# Mutating a minibinder against a lariatin biosynthetic protein

The starting design was a helical, 94-residue minibinder that lay against a Rhodococcus lariatin biosynthetic protein through helix 1, the loop before it, and helix 3.

Starting binder: MEEAEEEEEKEEDRSEHSFTKQMMKYMVKELRKELEKMKSSSGGGKKKKKDAEEIEAILEAAEASEDMWERQAFLFEALLAFRKLKKRRKKRKA

Target: MPVVGAMAIPSKTRISATERLRLASALSLGKALSHLPPGLLRRSMTAFAAKARPASYREAEAAVVSITQYSKASAGPGSCLQRSISVCILMRLDGRWPTWCVGVPSKPPFRAHAWIEAGGQIVAELGDMNSYSRLMTISTHAERTES

Predicted starting complex, target first:
């Protein structure tokens, strides 16, 4: 995960006190939401997404970099749920929303994975997500798609 | 004698290992709801009801499985079958 972030932001990164507060808040709320039962989590993410505008690919990529640079623990493979939610919340603070996804791979091991998409593209994942069966897909009203 | 140990064990049940279990349980619950709707549809295609019953049979096989990996494989098979029924193909109509 860390390698992908470096390609999205070629210039030096600066973290102001305000940006640190935004990142900490997103991570805290992302952690709290990650403990919700799946049905309530789906409803909560749907509510957060409803009034937001779609995120661009570059915005989403930058958000992933910001979250994982600020919290190295969030970059781990076991943190995908918290990380994906935190990224969504961070972008929501700017009125934007990527498509938030949860799915399982088509082959063993059948481990659920959470990720984001923007501009119809998977953000910051190295695997072939086309092989995943989606359990949740949460986008804005403006970007609603039939599933 | 304190009940604090039981509460700590409940919190540990929310580990990342449990994420997959919770999502699969949720997926089965939602899938069963959708299959019931498909079976109850009036006037719809007979294929639709037959397809729903075939998927339910896969879910019943999963419930009958004693092995956790076999159960997950059946549940995944049911999910894939359902996704095929709902998926609109993006291939061009030429």
């Amino acid at each position: 995960m860390p390698v992908v972030g470096a390609m999205a932001i070629p210039s030096k990164t600066r973290i102001s006190a305000t940006e640190r507060l935004r990142l900490a808040s997103a991570l805290s709320l992302g952690k709290a939401l990650s403990h919700l039962p799946p049905g309530l989590l789906r409803r909560s993410m749907t509510a957060f997404a409803a009034k937001a505008r779609p995120a661009s690919y570059r915005e989403a990529e930058a958000a992933v970099v910001s979250i994982t640079q600020y919290s190295k623990a969030s970059a781990g493979p076991g943190s995908c749920l918290q990380r994906s939610i935190s990224v969504c919340i961070l972008m929501r603070l700017d009125g934007r929303w990527p498509t938030w996804c949860v799915g399982v791979p088509s082959k063993p091991p059948f481990r659920a994975h959470a990720w984001i998409e923007a501009g119809g593209q998977i953000v910051a994942e190295l695997g072939d997500m086309n092989s995943y069966s989606r359990l949740m897909t949460i986008s804005t009203h403006a970007e609603r798609t039939e599933s | 004698m304190e009940e604090a140990e039981e509460e700590e064990e409940k919190e540990e049940d929310r580990s990342e290992h449990s994420f997959t279990k919770q999502m699969m349980k949720y997926m089965v619950k939602e899938l069963r709801k959708e299959l019931e709707k498909m079976k109850s549809s009036s006037g719809g295609g007979k294929k639709k009801k037959k397809d729903a019953e075939e998927i339910e049979a896969i879910l019943e096989a999963a419930e009958a499985s004693e092995d956790m990996w076999e159960r997950q494989a059946f549940l995944f098979e049911a999910l894939l079958a359902f996704r095929k029924l709902k998926k609109r193909r993006k291939k061009r109509k030429a």

Binder F19 and M23 covered a hydrophobic patch around target V102 and A112, while Y26 reached target P38 and R42. Helix 3 rested against the target loop carrying F110. Every structure, gain, loss and tie described here was estimated by computation, not measured.

## H17→T / S18→D / W69→V

None of these binder residues had a steady target contact. The mutant was superior to the start by the score and became the current lead. V69, on helix 3, now met target P108, perhaps fitting that loop better than bulky tryptophan, though its contribution was not isolated.

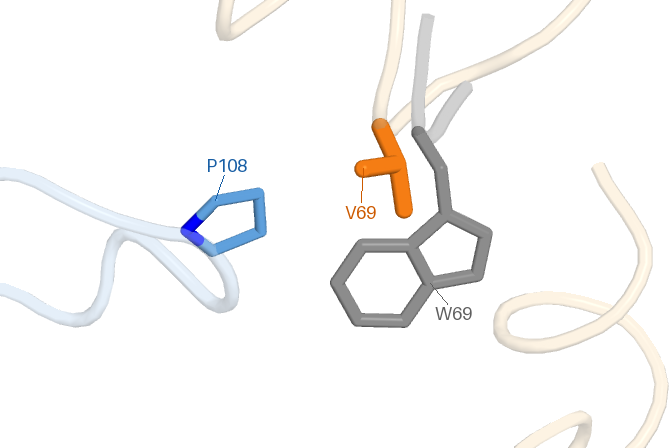
W69→V beside target P108, with the old side chain gray, the new one orange and the target blue. These views use one predicted model apiece and draw its polar contacts as dashes; the discussion ignores those that don't recur across predictions.

## F19→M / Y26→F / F76→V

Binder F19 sat in the hydrophobic patch, Y26 hydrogen-bonded to target R42, and F76 touched target V104, S106 and S133. This mutant proved far inferior by the score and could not be placed reliably. Losing two aromatic rings and the tyrosine hydroxyl may have removed essential anchors.

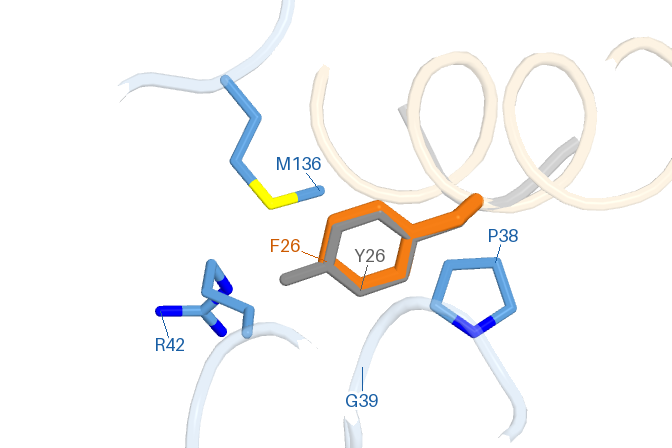
Y26→F near target P38, G39, R42 and M136.

## T20→F / M23→T / Y26→W

Binder T20 hydrogen-bonded to the backbone of target A112, while M23 and Y26 shared target P38. By the score, the result was far inferior, with no dependable binding geometry. The larger rings may have crowded the site while sacrificing both hydroxyl groups.

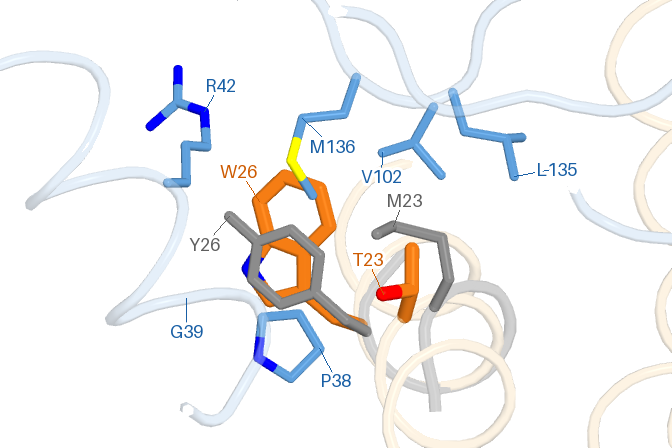
Y26→W and M23→T near target P38, R42, V102 and M136.

## D13→N / F19→Y / A73→W

Binder D13 was free, F19 contacted target L81, V102 and A112, and A73 met target F110. The mutant scored as far inferior, and its placement was uncertain. Burying a hydroxyl at position 19 or adding bulk at 73 could each have been responsible.

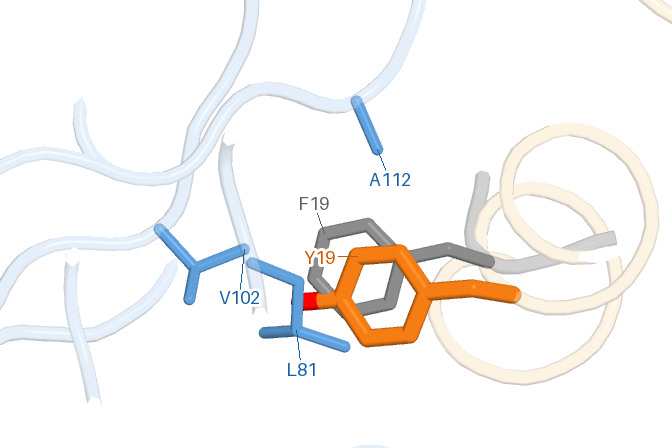
F19→Y among target L81, V102 and A112.

## E11→D / M24→L / V69→M

Binder E11 had no steady partner, M24 grazed target L135, and V69 touched target P108. The score was essentially unchanged, so the current lead stayed. The binder shifted and M69 met target P109, apparently trading one proline contact for another.

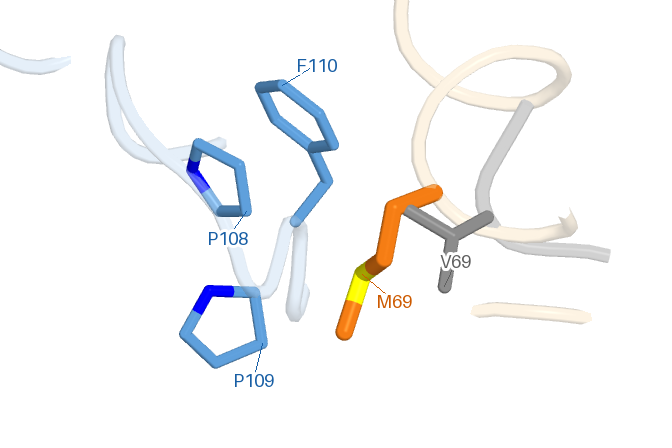
V69→M beside target P108, P109 and F110.

## E12→D / T20→I / M23→K

Binder E12 formed a salt bridge with target R111, T20 bonded to target A112, and M23 contacted target P38, V102 and M136. The combination was far inferior by the score, yielding no trustworthy complex. A lysine charge in largely nonpolar surroundings was one plausible cause.

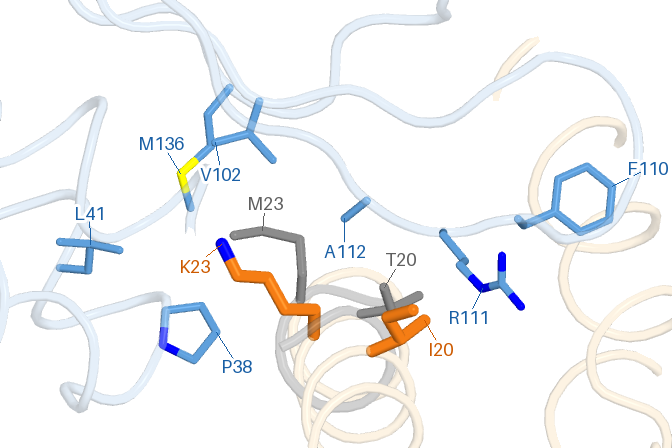
M23→K and T20→I laid onto the earlier pose, near target P38, V102, R111 and A112.

## D18→Q / E53→A / K87→E

These binder residues, in the loop, helix 2 and helix 3 respectively, lacked steady target contacts. The mutant roughly tied with the current lead and was not kept. The replacements also stayed unengaged, probably explaining the tie.

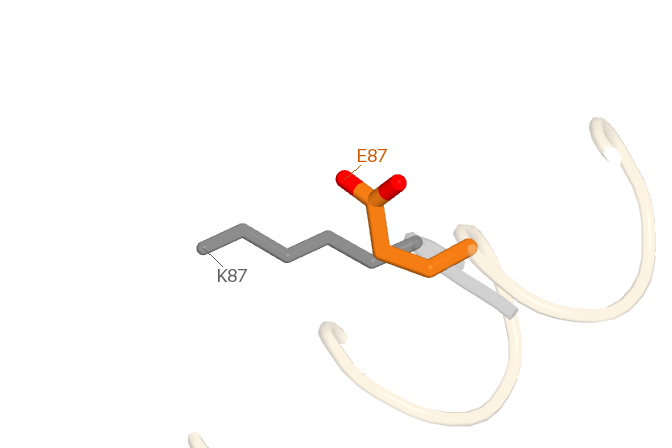
K87→E, with the old binder laid onto the new pose and no target residue nearby.

## Q22→A / F76→G / L79→A

Binder Q22 touched target P38, F76 leaned on target V104, S106 and S133, and L79 brushed target L135. Superior by the score, this mutant became the current lead. The binder shifted: T20 lost its hydrogen bond, but D18 now bonded to the backbone of target G78, L81 and Q82. Smaller side chains may have let the loop settle at the start of a target helix, where exposed backbone amides suit aspartate.

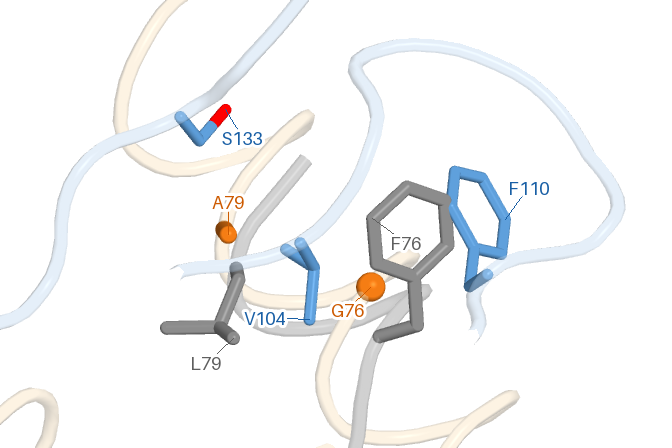
F76→G and L79→A near target V104, F110 and S133, with the old binder laid onto the new pose.

## D18→Q / Y26→V / G76→F

Binder D18 held those backbone bonds, Y26 bonded to target R42, and G76 skimmed target V104 and F110. The score rated the mutant far inferior, and no reliable arrangement emerged. Glutamine had been tolerated at position 18 before the shift, but now probably disrupted an anchor; the other mutations may also have hurt.

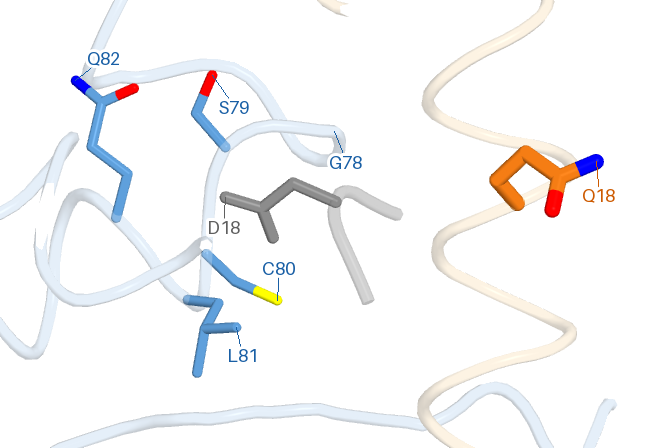
D18→Q laid onto the earlier pose, beside target G78 through Q82.

## F19→R / M23→S / M27→A

Binder F19, M23 and M27 clustered around target V102. Their replacement was far inferior by the score. The binder adopted a different pose in which R19 had no steady contact, suggesting that charged or small side chains could not cover the hydrophobic patch.

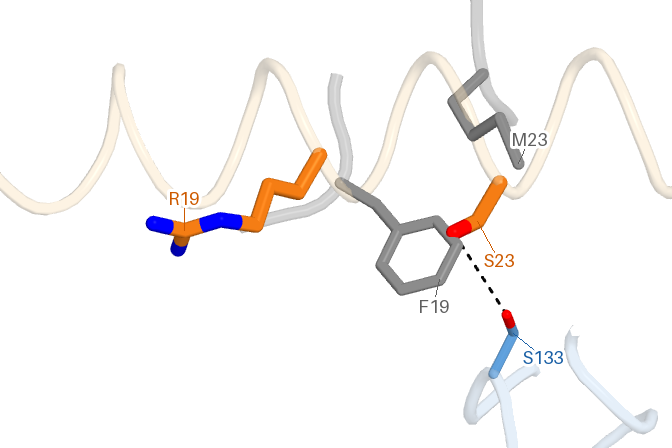
F19→R and M23→S with target S133, the old binder laid onto the new pose.

## E16→D / E77→D / L80→F

Binder E16 made a salt bridge with target R111, E77 rested on target F110, and L80 lightly met target S106 and F110. This mutant came out far inferior by the score. Both aspartates only grazed their former partners, possibly for lack of reach, and F80 added no firm packing.

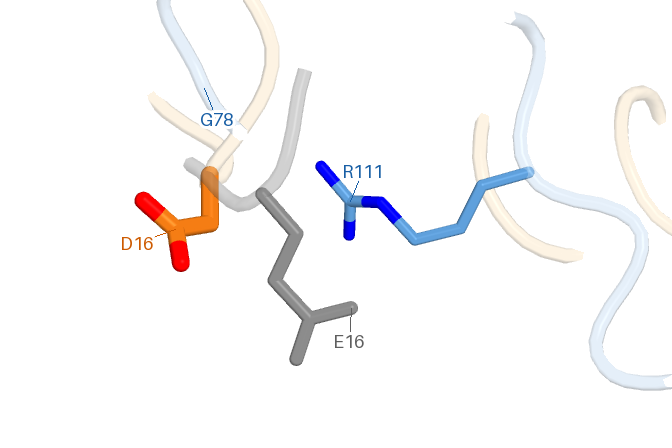
E16→D near target G78 and R111.

## E16→K / M23→H / F82→Y

Binder E16 paired with target R111, M23 touched target P38 and V102, and F82 had no steady contact. The mutant was superior by the score and took over as the current lead. H23 still met target P38 and added a hydrogen bond to the backbone of target L36, a plausible source of the gain. Y82 stayed unengaged, and K16 gave up the salt bridge, which was evidently dispensable here.

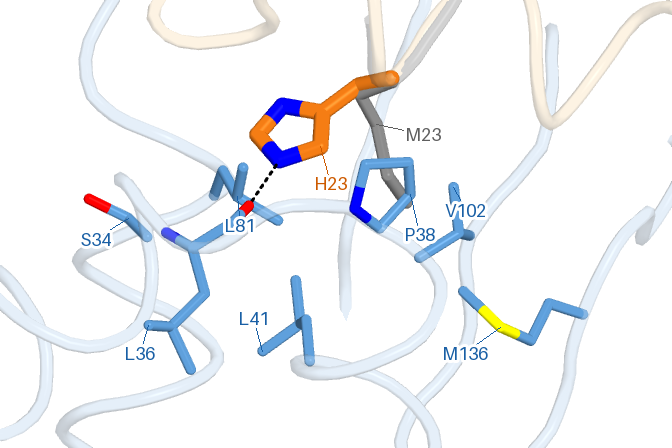
M23→H among target S34, L36, P38 and V102.

## E2→H / Q72→H / R83→K

Binder E2 was free, Q72 hydrogen-bonded to the backbone of target A112, and R83 bonded to target S106 and N130. The score held about level, leaving the current lead in place. H72 and K83 preserved those bonds, and K83 also reached target Y132 and S133 without evident benefit.

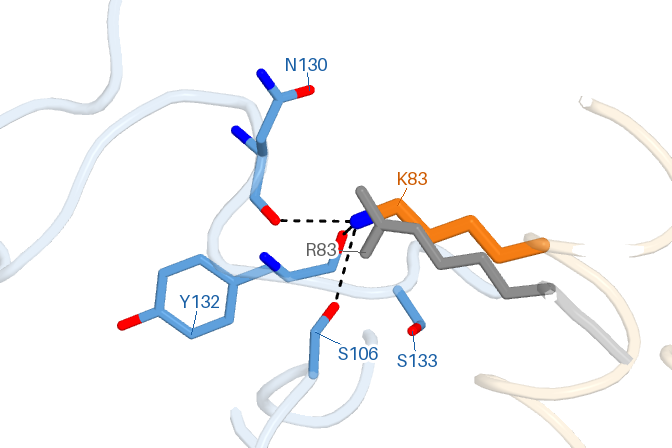
R83→K near target S106, N130, Y132 and S133.

## M27→L / Q72→H / A73→E

Binder M27 contacted target V102 and L135, Q72 engaged target R111 and A112, and A73 brushed target F110. Comparable by the score, the mutant was not carried forward. L27 and H72 kept the same partners, suggesting that both were workable substitutes.

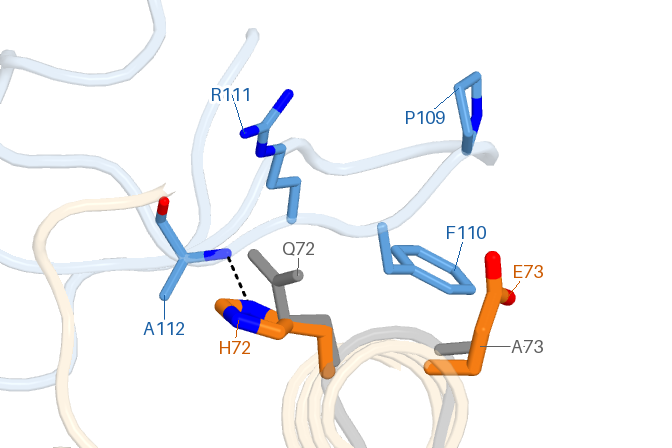
Q72→H and A73→E beside target P109 through A112.

## E34→I / E53→A / Q72→H

Binder E34 and E53 lacked steady contacts, while Q72 bonded to target A112. The mutant was inferior by the score. H72 kept the bond and I34 grazed target L135, so the contacts did not explain the decline. The other mutations had appeared in neutral mutants, tentatively implicating E34→I on helix 1.

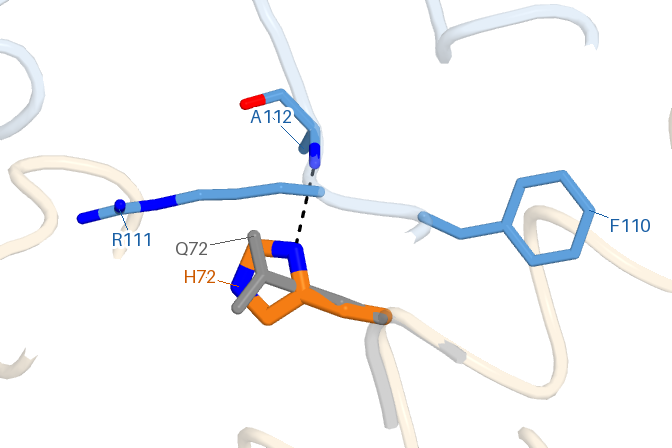
Q72→H beside target F110, R111 and A112.

## D18→T / Y26→L / E77→G

Binder D18 gripped the target backbone, Y26 bonded to target R42, and E77 touched target F110. By the score, this combination was inferior. The hydrogen bonds from positions 18, 23 and 26 disappeared, and binder K33 approached the like-charged target R42. L26 still met target P38, but packing probably could not make up for the lost polar contacts.

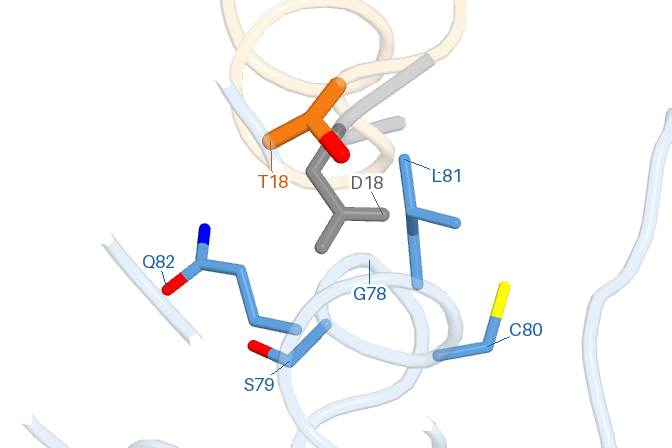
D18→T beside target G78 through Q82.

## D13→N / K16→F / F19→R

Binder D13 touched target P77, K16 skimmed target P77 and G78, and F19 nestled among target L81, V102 and A114. The mutant was far inferior by the score and had no credible placement. Arginine again seemed ill suited to this nonpolar pocket, although it was never tested alone.

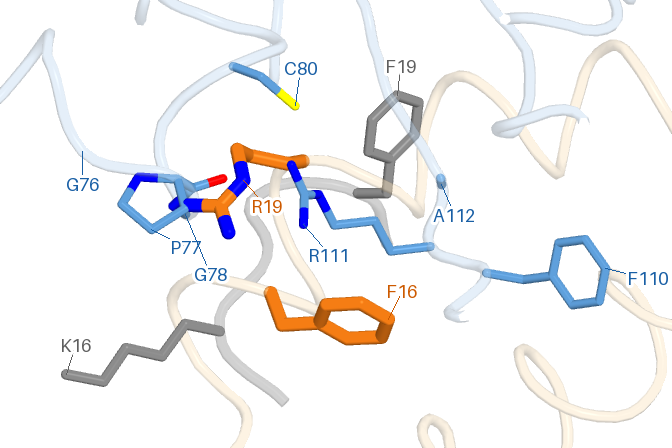
F19→R and K16→F laid onto the earlier pose, near target P77, G78, C80 and A112.

## The final design and what the target wants

The best design, far superior to the start by the score, combined H17→T / S18→D / W69→V, Q22→A / F76→G / L79→A and E16→K / M23→H / F82→Y.

Final binder: MEEAEEEEEKEEDRSKTDFTKAHMKYMVKELRKELEKMKSSSGGGKKKKKDAEEIEAILEAAEASEDMVERQAFLGEAALAYRKLKKRRKKRKA

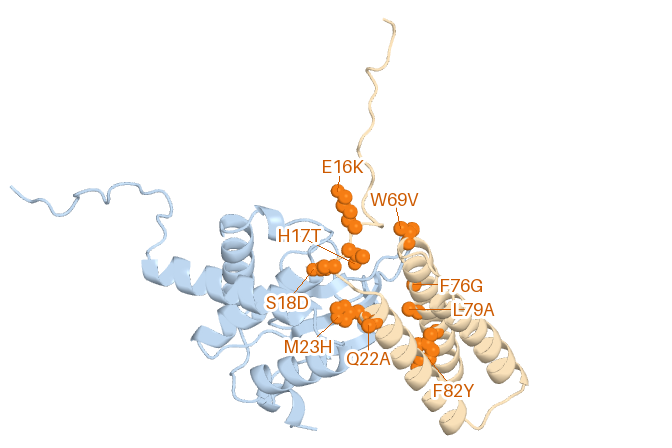
The final complex, with the target pale blue, the binder pale orange and mutated side chains as orange spheres.

The predictions favored a hydrophobic center ringed by hydrogen bonds, though grouped mutations left each position's role an inference. In the binder, that meant phenylalanine at 19 for the pocket around target V102, with methionine or leucine at 27. Around them, aspartate at 18 and histidine at 23 bonded to the target backbone, while Y26 and E30 engaged target R42. On helix 3, the predictions favored small residues at 76 and 79, alongside alanine at 22 on helix 1, and accepted glutamine or histidine at 72 and arginine or lysine at 83. They disfavored mutants that replaced binder F19 or Y26, put lysine, serine or threonine at 23, shortened E77, or removed D18 once it had engaged the target.